# Mutating a minibinder against a mycobacterial STAS domain

The target was a STAS domain-containing protein from Mycolicibacterium, and the binder was a helical miniprotein of 90 residues.

Target sequence: MQEKNTAPIRFNSTHIGVRRALVDTSVISIQGQLCRPTTTSVWRTVEAELRRAPDSVALDLSDVTDIDAAGLSVLVSTAIRAGESDISFCLVGACEGAVGAALAQANLTDLFEIVPAATAP

Starting binder: DIEEALREFAEFIRSAKSIEEFAEYDWEKLEIKLSSSGVPPDMASSIIKLFKEFIEEFKANGESAEDAREFLVNFFENLFKLIERKERRQ

Predicted complex (target, then binder):
């Protein structure tokens, strides 16, 4: 079995996890790229969890390595959809790393409730 | 106001026939409307830059105009709802 880490074109993977840490609290974790085209799968997962109408949803972005404008759109859309449904929403681990830098560069940081990964639900 | 800016953007994007025509939007007028509606100038400029980057990526990826249109209108609507929500809390 070969480990492949040097191919000229490498398919970056995005892993999406969903866990329910507390009564009616959903945590959606994203590892790797939050970029087109992986944002389609991320949005589908987020929308499905919002449709369950939990009390709160957190996006755990602490392991996101790259984010583009489509990824930022997912964060914005999630915040709006959650608010329309009276679901509490926060970003986890979005003050630093790729996500923190992208939010700061776009001047969007203050639009979100962000919590450190150490205090994540 | 922000709702008027949203309607004008959506009408333009809906009427445009190609992704290349999206780039012909009057971004300077939009930036002025956002600033006069209370959006901080730095935020207004960043938002305009972000939309221009989206359009260039759609062109580079060969996205259909219909998919790009849906994305841009939805993102613009949601972004400005979020900005308005933040302003109400001040």
């Amino acid at each position: 079995m070969q480990e492949k880490n040097t191919a000229p074109i490498r398919f970056n993977s995005t892993h999406i996890g969903v866990r329910r840490a507390l009564v009616d609290t959903s945590v959606i974790s994203i590892q790797g790229q939050l970029c087109r085209p992986t944002t389609t799968s991320v949005w589908r997962t987020v929308e499905a969890e919002l449709r369950r109408a939990p009390d709160s949803v957190a996006l755990d972005l602490s392991d996101v390595t790259d984010i583009d404008a489509a990824g930022l759109s997912v964060l914005v859309s999630t915040a709006i959809r959650a608010g329309e449904s009276d679901i509490s929403f926060c970003l986890v681990g979005a003050c630093e790393g790729a996500v923190g830098a992208a939010l700061a560069q776009a001047n969007l940081t203050d639009l979100f409730e962000i919590v450190p990964a150490a205090t994540a639900p | 106001d922000i709702e008027e800016a949203l309607r004008e953007f959506a009408e333009f994007i809906r009427s445009a026939k190609s992704i290349e025509e999206f780039a012909e939007y009057d971004w300077e007028k939009l930036e002025i409307k956002l600033s006069s509606s209370g959006v901080p100038p730095d935020m207004a400029s960043s938002i305009i830059k972000l939309f221009k980057e989206f359009i260039e990526e759609f062109k580079a990826n060969g996205e259909s105009a219909e998919d790009a249109r849906e994305f841009l209108v939805n993102f613009f609507e949601n972004l400005f709802k979020l900005i308005e929500r933040k302003e109400r809390r001040q």

The site was a mostly helical face of the target. Its small or nonpolar residues, including A69, A70, V76, I80, L111 and F112, were accompanied by charged ones such as R36, D68, E84 and D110. The starting binder met this face mainly with helices 4 and 5.

All structures and changes in binding described here were predicted, not measured. Every mutation was made in the binder, and each step was compared with the best design up to that point, called the reference.

## Step 1: F71L+N78L

Grafting F71L+N78L onto the starting design loosened its predicted grip. On binder helix 5, F71 had rested against the target's A70 and S73, while N78 had hydrogen-bonded to target S77 and lain against I80. Both leucines only grazed the target. Losing either the aromatic ring or the polar bond could have been responsible, and neither mutation was kept.

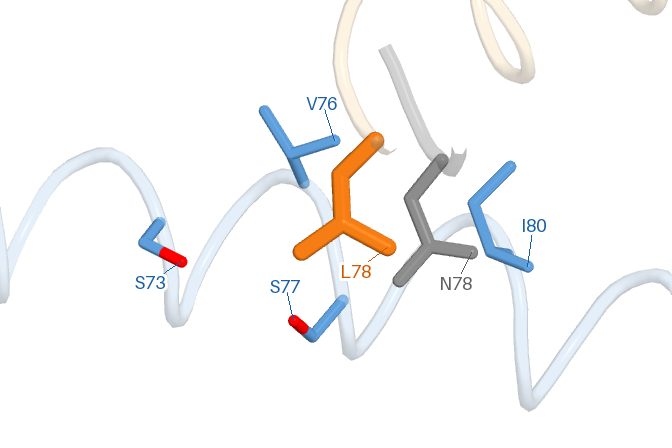
N78L beside target S73, V76, S77 and I80, with the old side chain in gray, the new one in orange and target residues in blue. Dashes in these pictures mark polar contacts in a single prediction; the discussion ignores those that don't recur across predictions.

## Step 2: E57D+I83F

Taken as a pair, E57D+I83F appeared binding-neutral in the prediction. E57, on binder helix 4, had sat near the like-charged target D68, whereas the shorter aspartate just brushed target R36. F83 made less contact with target L111 than isoleucine had, although binder M43 now reached that leucine. Small gains and losses may have cancelled, and the reference stayed.

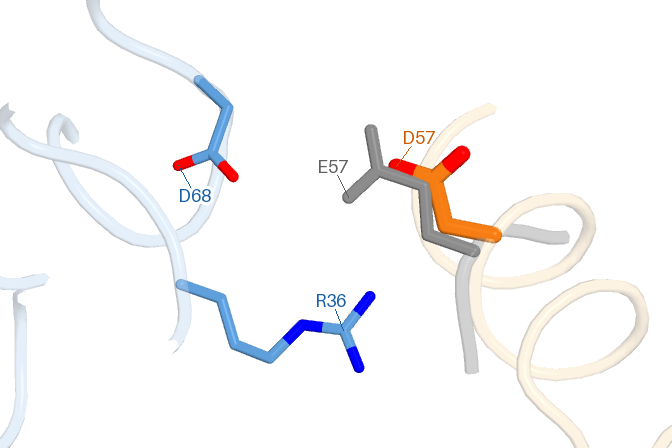
E57D with target R36 and D68.

## Step 3: L79F+K86Q

The predicted binding outcome for L79F+K86Q, relative to the reference, was a loss. F79 hardly met target V76, which leucine had packed against. Q86 stayed on target L111 but lacked the lysine's hydrogen bond to the D110 backbone. Binder L82 also lost target A79 and F112, suggesting that the helix sat less snugly. The pair was dropped.

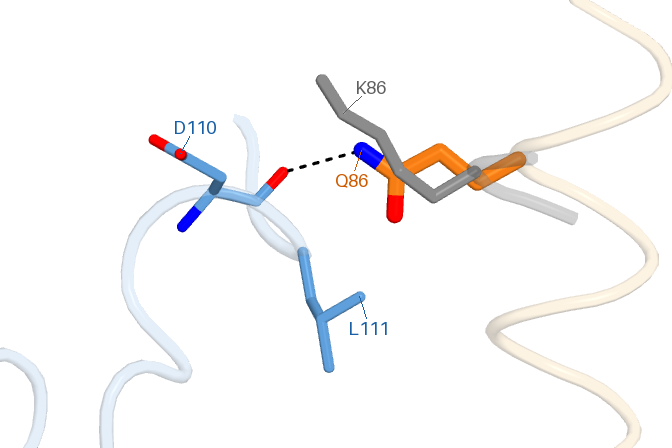
K86Q with target D110 and L111.

## Step 4: F75Y+R85E

F75Y+R85E was predicted to weaken binding severely and was discarded. Binder F75 had covered target S73 and V76, and R85 had hydrogen-bonded to the backbone of target A79. The variant could not be placed reliably, so its contacts were unknown. A buried tyrosine hydroxyl or a glutamate near target E84 might have been costly.

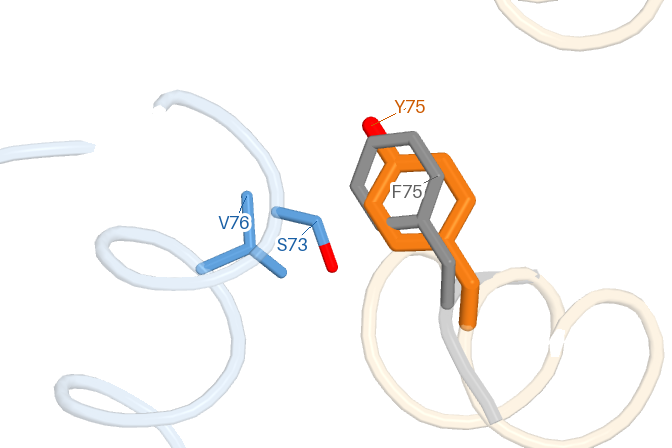
F75Y with target S73 and V76.

## Step 5: N78Q+L82Y

Introducing N78Q+L82Y greatly loosened the predicted grip, and no trustworthy binding arrangement emerged. Binder L82 had nestled among target V76, A79, I80, L111 and F112, a nonpolar hollow where tyrosine may have been too large. Lengthening N78 could also have spoiled its bond to target S77. The reference was unchanged.

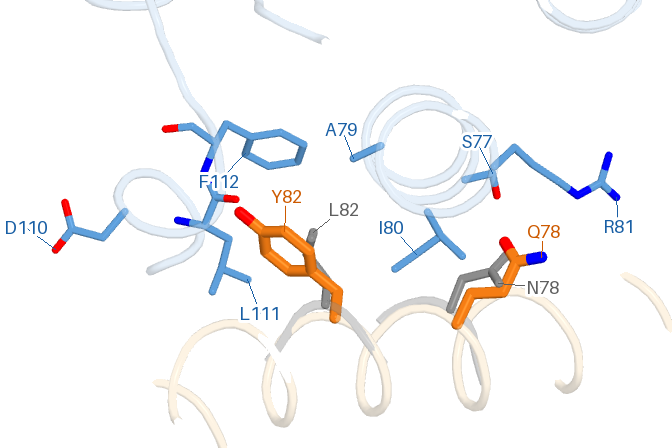
L82Y and N78Q laid onto the earlier design's pose, with target S77, A79, I80, R81, D110, L111 and F112.

## Step 6: L82W

Taken on its own, L82W appeared strongly to disfavor binding in the model, which again found no dependable pose. This time the result belonged to one position. Tryptophan is largely hydrophobic but much bulkier than leucine, so the hollow beside target L111 and F112 probably had a size limit. Leucine was retained.

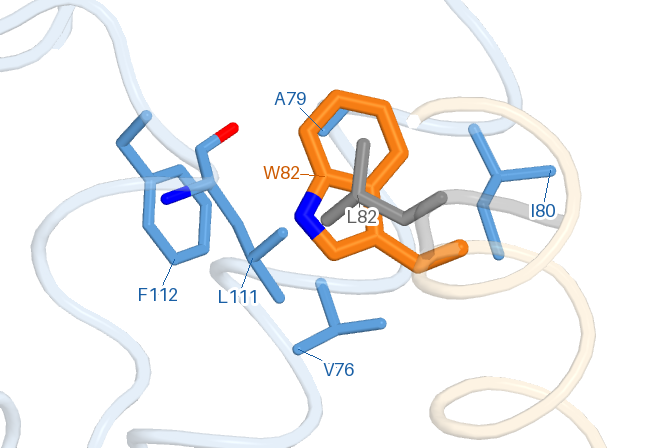
L82W with target V76, A79, I80, L111 and F112.

## Step 7: M43R

For M43R, the computed binding outcome was a gain. Methionine, on binder helix 4, had only skimmed target N107. Arginine hydrogen-bonded to that residue's backbone, formed a salt bridge with target D110 and lay against L111. Its long aliphatic stem and charged tip seemed to suit this mixed patch, outweighing the lost contact between binder S46 and target A106. This design became the reference.

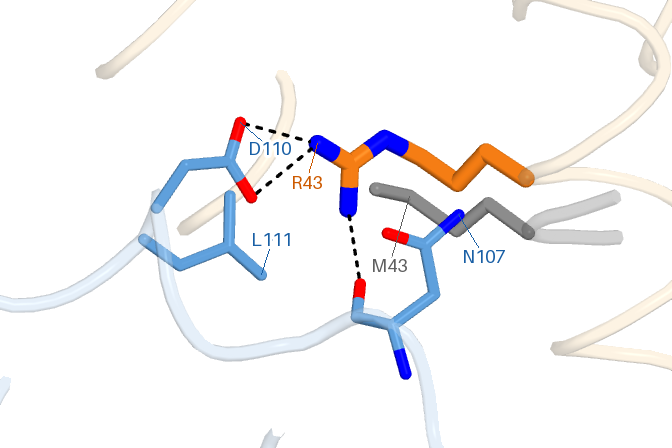
M43R with target N107, D110 and L111.

## Step 8: R43Y+L82Q

R43Y+L82Q was predicted to weaken binding and was not kept. Tyrosine still touched target L111 but gave up both of the arginine's polar interactions. Q82 gained a hydrogen bond to the target's L111 backbone while losing A79 and F112. One new bond apparently did not repay these losses, though the cost could not be divided between the mutations.

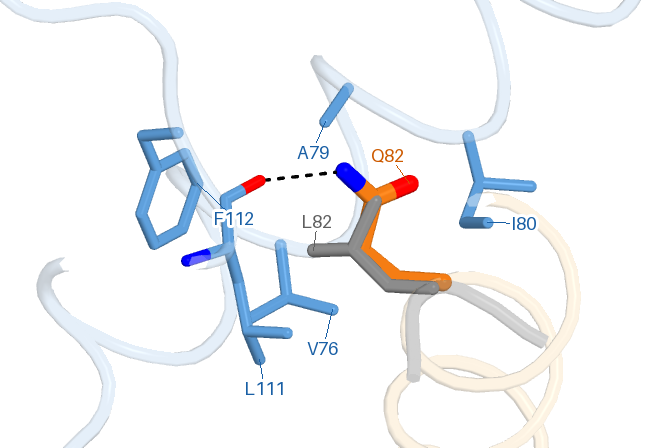
L82Q with target V76, A79, I80, L111 and F112.

## Step 9: D42E

Grafting D42E onto the reference left its predicted grip about the same. Both acids, on binder helix 4, made only glancing contact with target N107, so the extra methylene found little to do. Elsewhere, binder L79 and L82 gained target V76, and F71 lost target A69. Aspartate stayed.

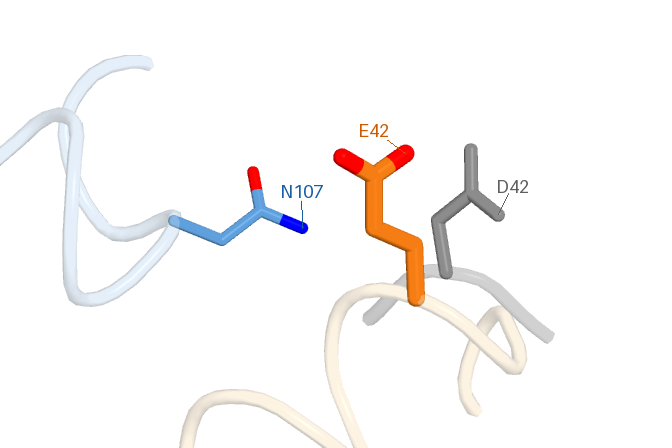
D42E with target N107.

## Step 10: L50I+R85E

Taken together, L50I+R85E appeared to disfavor binding in the prediction and were set aside. Isoleucine preserved the leucine's contact with target A106. Glutamate, which cannot donate a hydrogen bond as arginine does, lost the backbone of target A79 and merely brushed I80. R85E was also present in step 4, making it a suspect, but it was never tested alone.

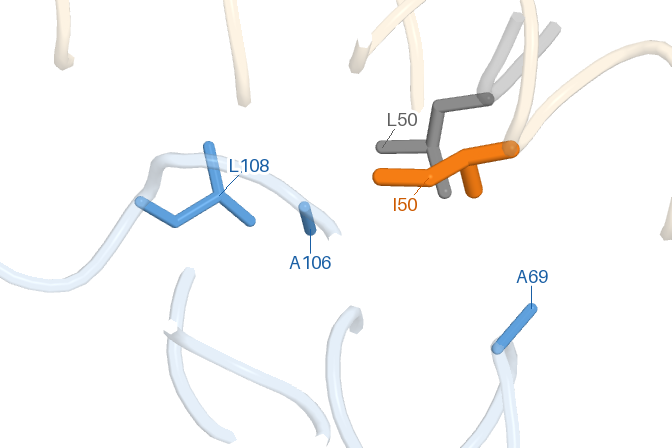
L50I with target A69, A106 and L108.

## Step 11: I47V

With the reference as the point of comparison, I47V was a predicted gain in binding. Neither side chain at this helix 4 position touched the target consistently, so the contacts did not explain the result. Removing a methyl group may have altered packing within the binder. V47 joined R43 in the new reference.

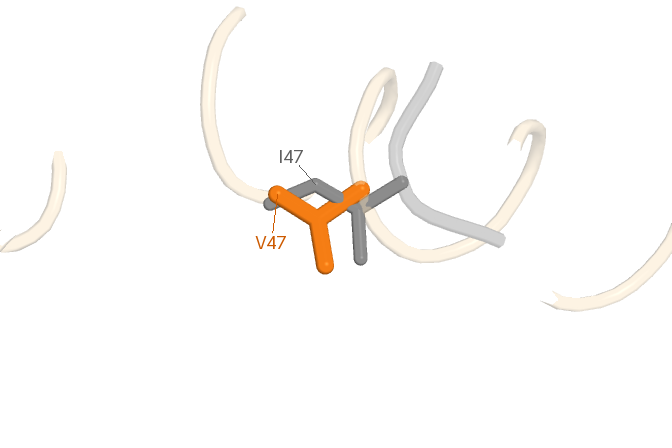
I47V, with no target residue close enough to be drawn.

## Step 12: R43L+K86E

R43L+K86E was predicted to weaken binding. Leucine gave up the arginine's salt bridge, hydrogen bond and packing, leaving only a slight touch on target N107. E86 remained against target L111 but lost the bond to the D110 backbone. Together they removed two positive charges near target D110 and added a negative one, a plausible penalty. Neither was carried forward.

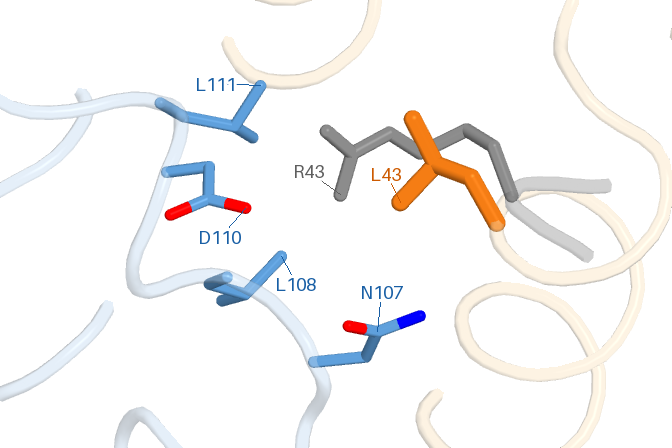
R43L with target N107, L108, D110 and L111.

## Step 13: E53Q+F58A

Adding E53Q+F58A to the reference improved its predicted grip. Neither helix 4 residue had held a steady target contact in that design. Q53 now lay against target A69, as did binder L50, while A58 stayed clear and binder F71 moved from target A69 to R36. Removing a negative charge near target D68 may have helped, but so might removing the bulky ring. Both mutations entered the reference.

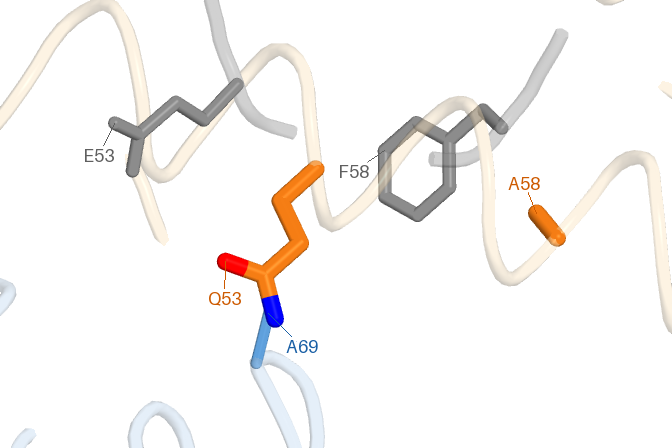
E53Q and F58A with target A69.

## Step 14: R43F+L79M

As a pair, R43F+L79M appeared strongly to disfavor binding in the model and was rejected. Phenylalanine kept target L111 but could not reproduce the arginine's bonds to N107 and D110. M79 reached target L108 as well as V76, and binder S46 bonded to the target's A106 backbone, yet binder L82 lost target A79 and F112. Both ends of the patch around target L111 seemed to have suffered.

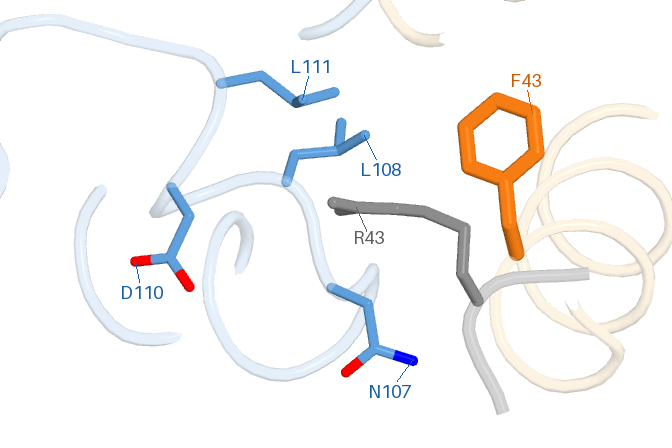
R43F with target N107, L108, D110 and L111.

## Step 15: E57F

The predicted binding outcome for E57F was a large loss. Despite its like charge, binder E57 had by now settled against target D68 and A69, accepting hydrogen bonds from the A69 and A70 backbone. Phenylalanine cannot accept those bonds and instead met target L72, A102, Q105 and A106. The whole binder shifted, and its R43 lost target D110 and L111. The glutamate, which probably helped position the binder, was retained.

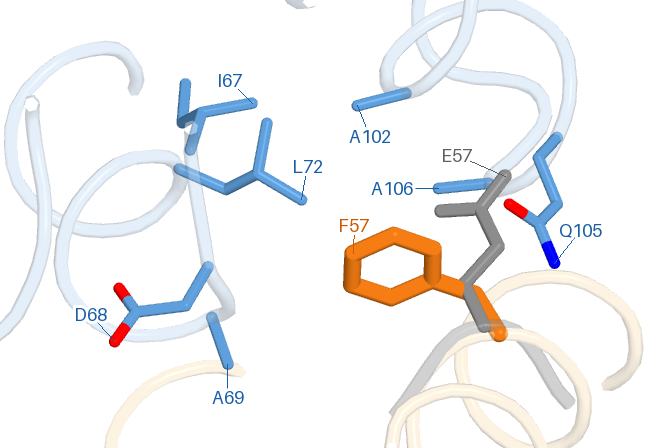
E57F with the old binder laid onto the new pose, showing target D68, A69, L72, A102, Q105 and A106.

## Step 16: F54M

F54M was predicted to weaken binding. The phenylalanine on binder helix 4 had covered target A69 and A70, whereas methionine reached only A69. Alanines leave a shallow surface that a broad, rigid ring probably covers better than a narrow, flexible chain. F54 stayed.

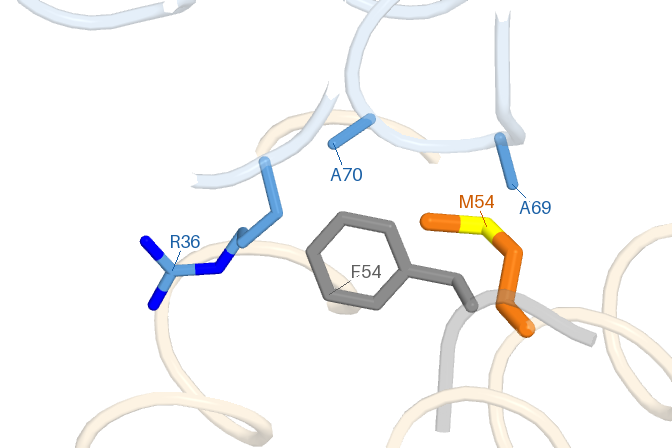
F54M with target R36, A69 and A70.

## Step 17: N78D+K86W

Grafting N78D+K86W onto the reference improved its predicted grip. Aspartate kept the asparagine's hydrogen bond to target S77 and its contact with I80, and added a salt bridge to target R81. K86 had touched only target L111 in this reference, while tryptophan also lay against D110 and bonded to its backbone.

Elsewhere, binder F54 gained target S73 and a backbone hydrogen bond to R36, and binder N61 reached that arginine. Binder F71 lost target R36, A70 and S73. Both mutations looked chemically useful, but neither could be credited separately. The pair became part of the reference.

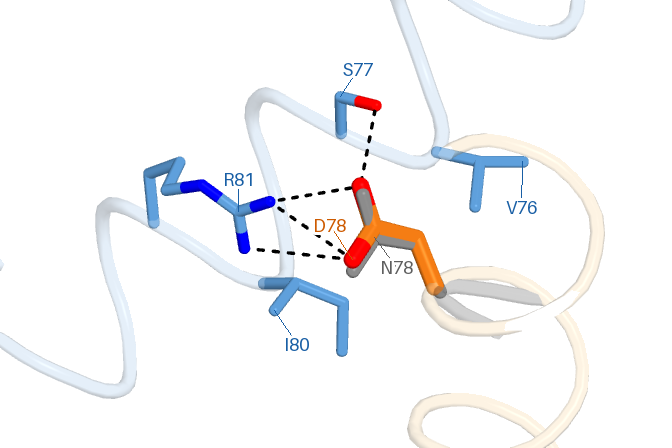
N78D with target V76, S77, I80 and R81.

## Step 18: S46G

Taken on its own, S46G appeared to disfavor binding in the prediction. Serine had lightly touched target Q105, A106 and N107, and glycine grazed only A106. Farther along helix 4, binder F54 lost target R36 and S73, while binder F71 regained R36. Glycine tends to destabilize helices, which might explain such a distant effect. Serine was kept.

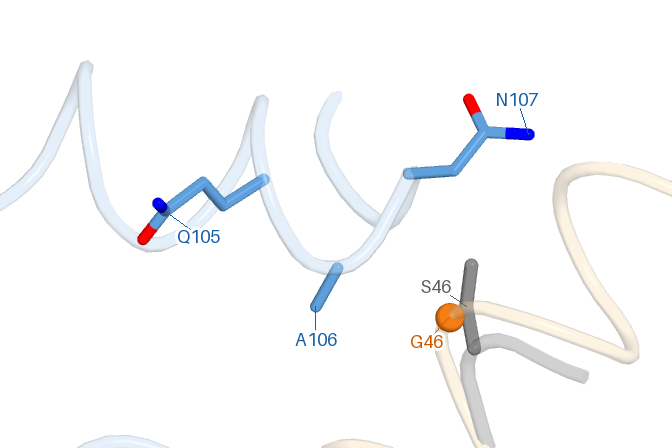
S46G with target Q105, A106 and N107.

## Step 19: A16S+S46G

Against the reference, A16S+S46G was a predicted loss in binding. Position 16, in a binder loop, had no lasting target contact as either alanine or serine. G46 again only grazed target A106, and binder F54 again lost target R36 and S73. The likeness to step 18 suggested that glycine was responsible, and the reference stood.

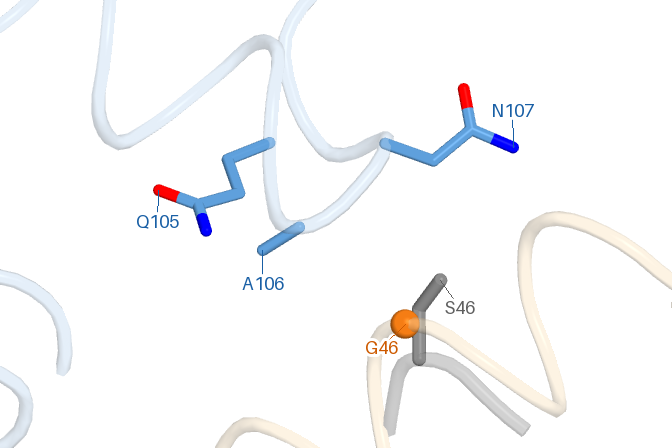
S46G, from the A16S+S46G variant, with target Q105, A106 and N107.

## The resulting design

The best design came from step 17 and carried M43R+I47V+E53Q+F58A+N78D+K86W. It was predicted to bind far better than the starting design, with a confidently modelled interface.

Final binder: DIEEALREFAEFIRSAKSIEEFAEYDWEKLEIKLSSSGVPPDRASSVIKLFKQFIEEAKANGESAEDAREFLVNFFEDLFKLIERWERRQ

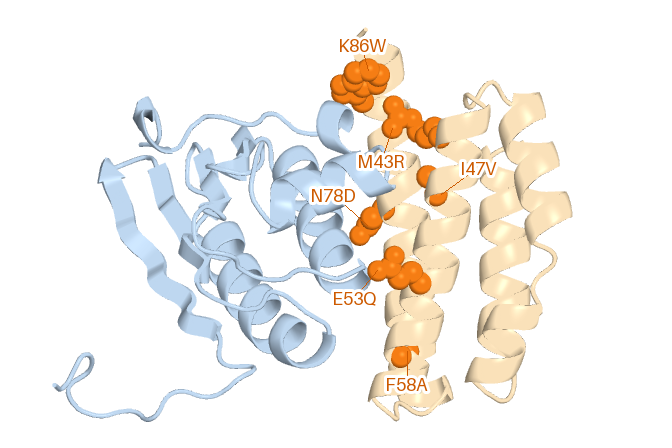
The whole final complex, with the target in pale blue, the binder in pale orange and side chains that differ from the start as orange spheres.

## What this target wants from a binder

The predictions favored a closely fitted nonpolar center. On binder helix 5, L82 occupied the hollow formed by target V76, I80, L111 and F112, supported by F75, L79 and I83. On helix 4, L50 met target A69 and A106, and the ring of F54 covered A69 and A70.

Around that center, they favored side chains with specific polar partners. Binder position 43 did best as arginine, which reached target N107, D110 and L111 at once. Position 57 suited a glutamate that bonded to the target's A69 and A70 backbone and, like binder E63, paired with target R36. An aspartate at 78 facing target S77 and R81 and a tryptophan at 86 beside D110 and L111 were favored as a pair. Valine at 47 and the Q53 and A58 pair were also preferred, for less certain reasons.

The predictions argued most clearly against great bulk at binder position 82, phenylalanine at 57, methionine at 54 and glycine at 46. Uncharged replacements for R43 and glutamate at 85 also fared poorly, although always alongside another mutation.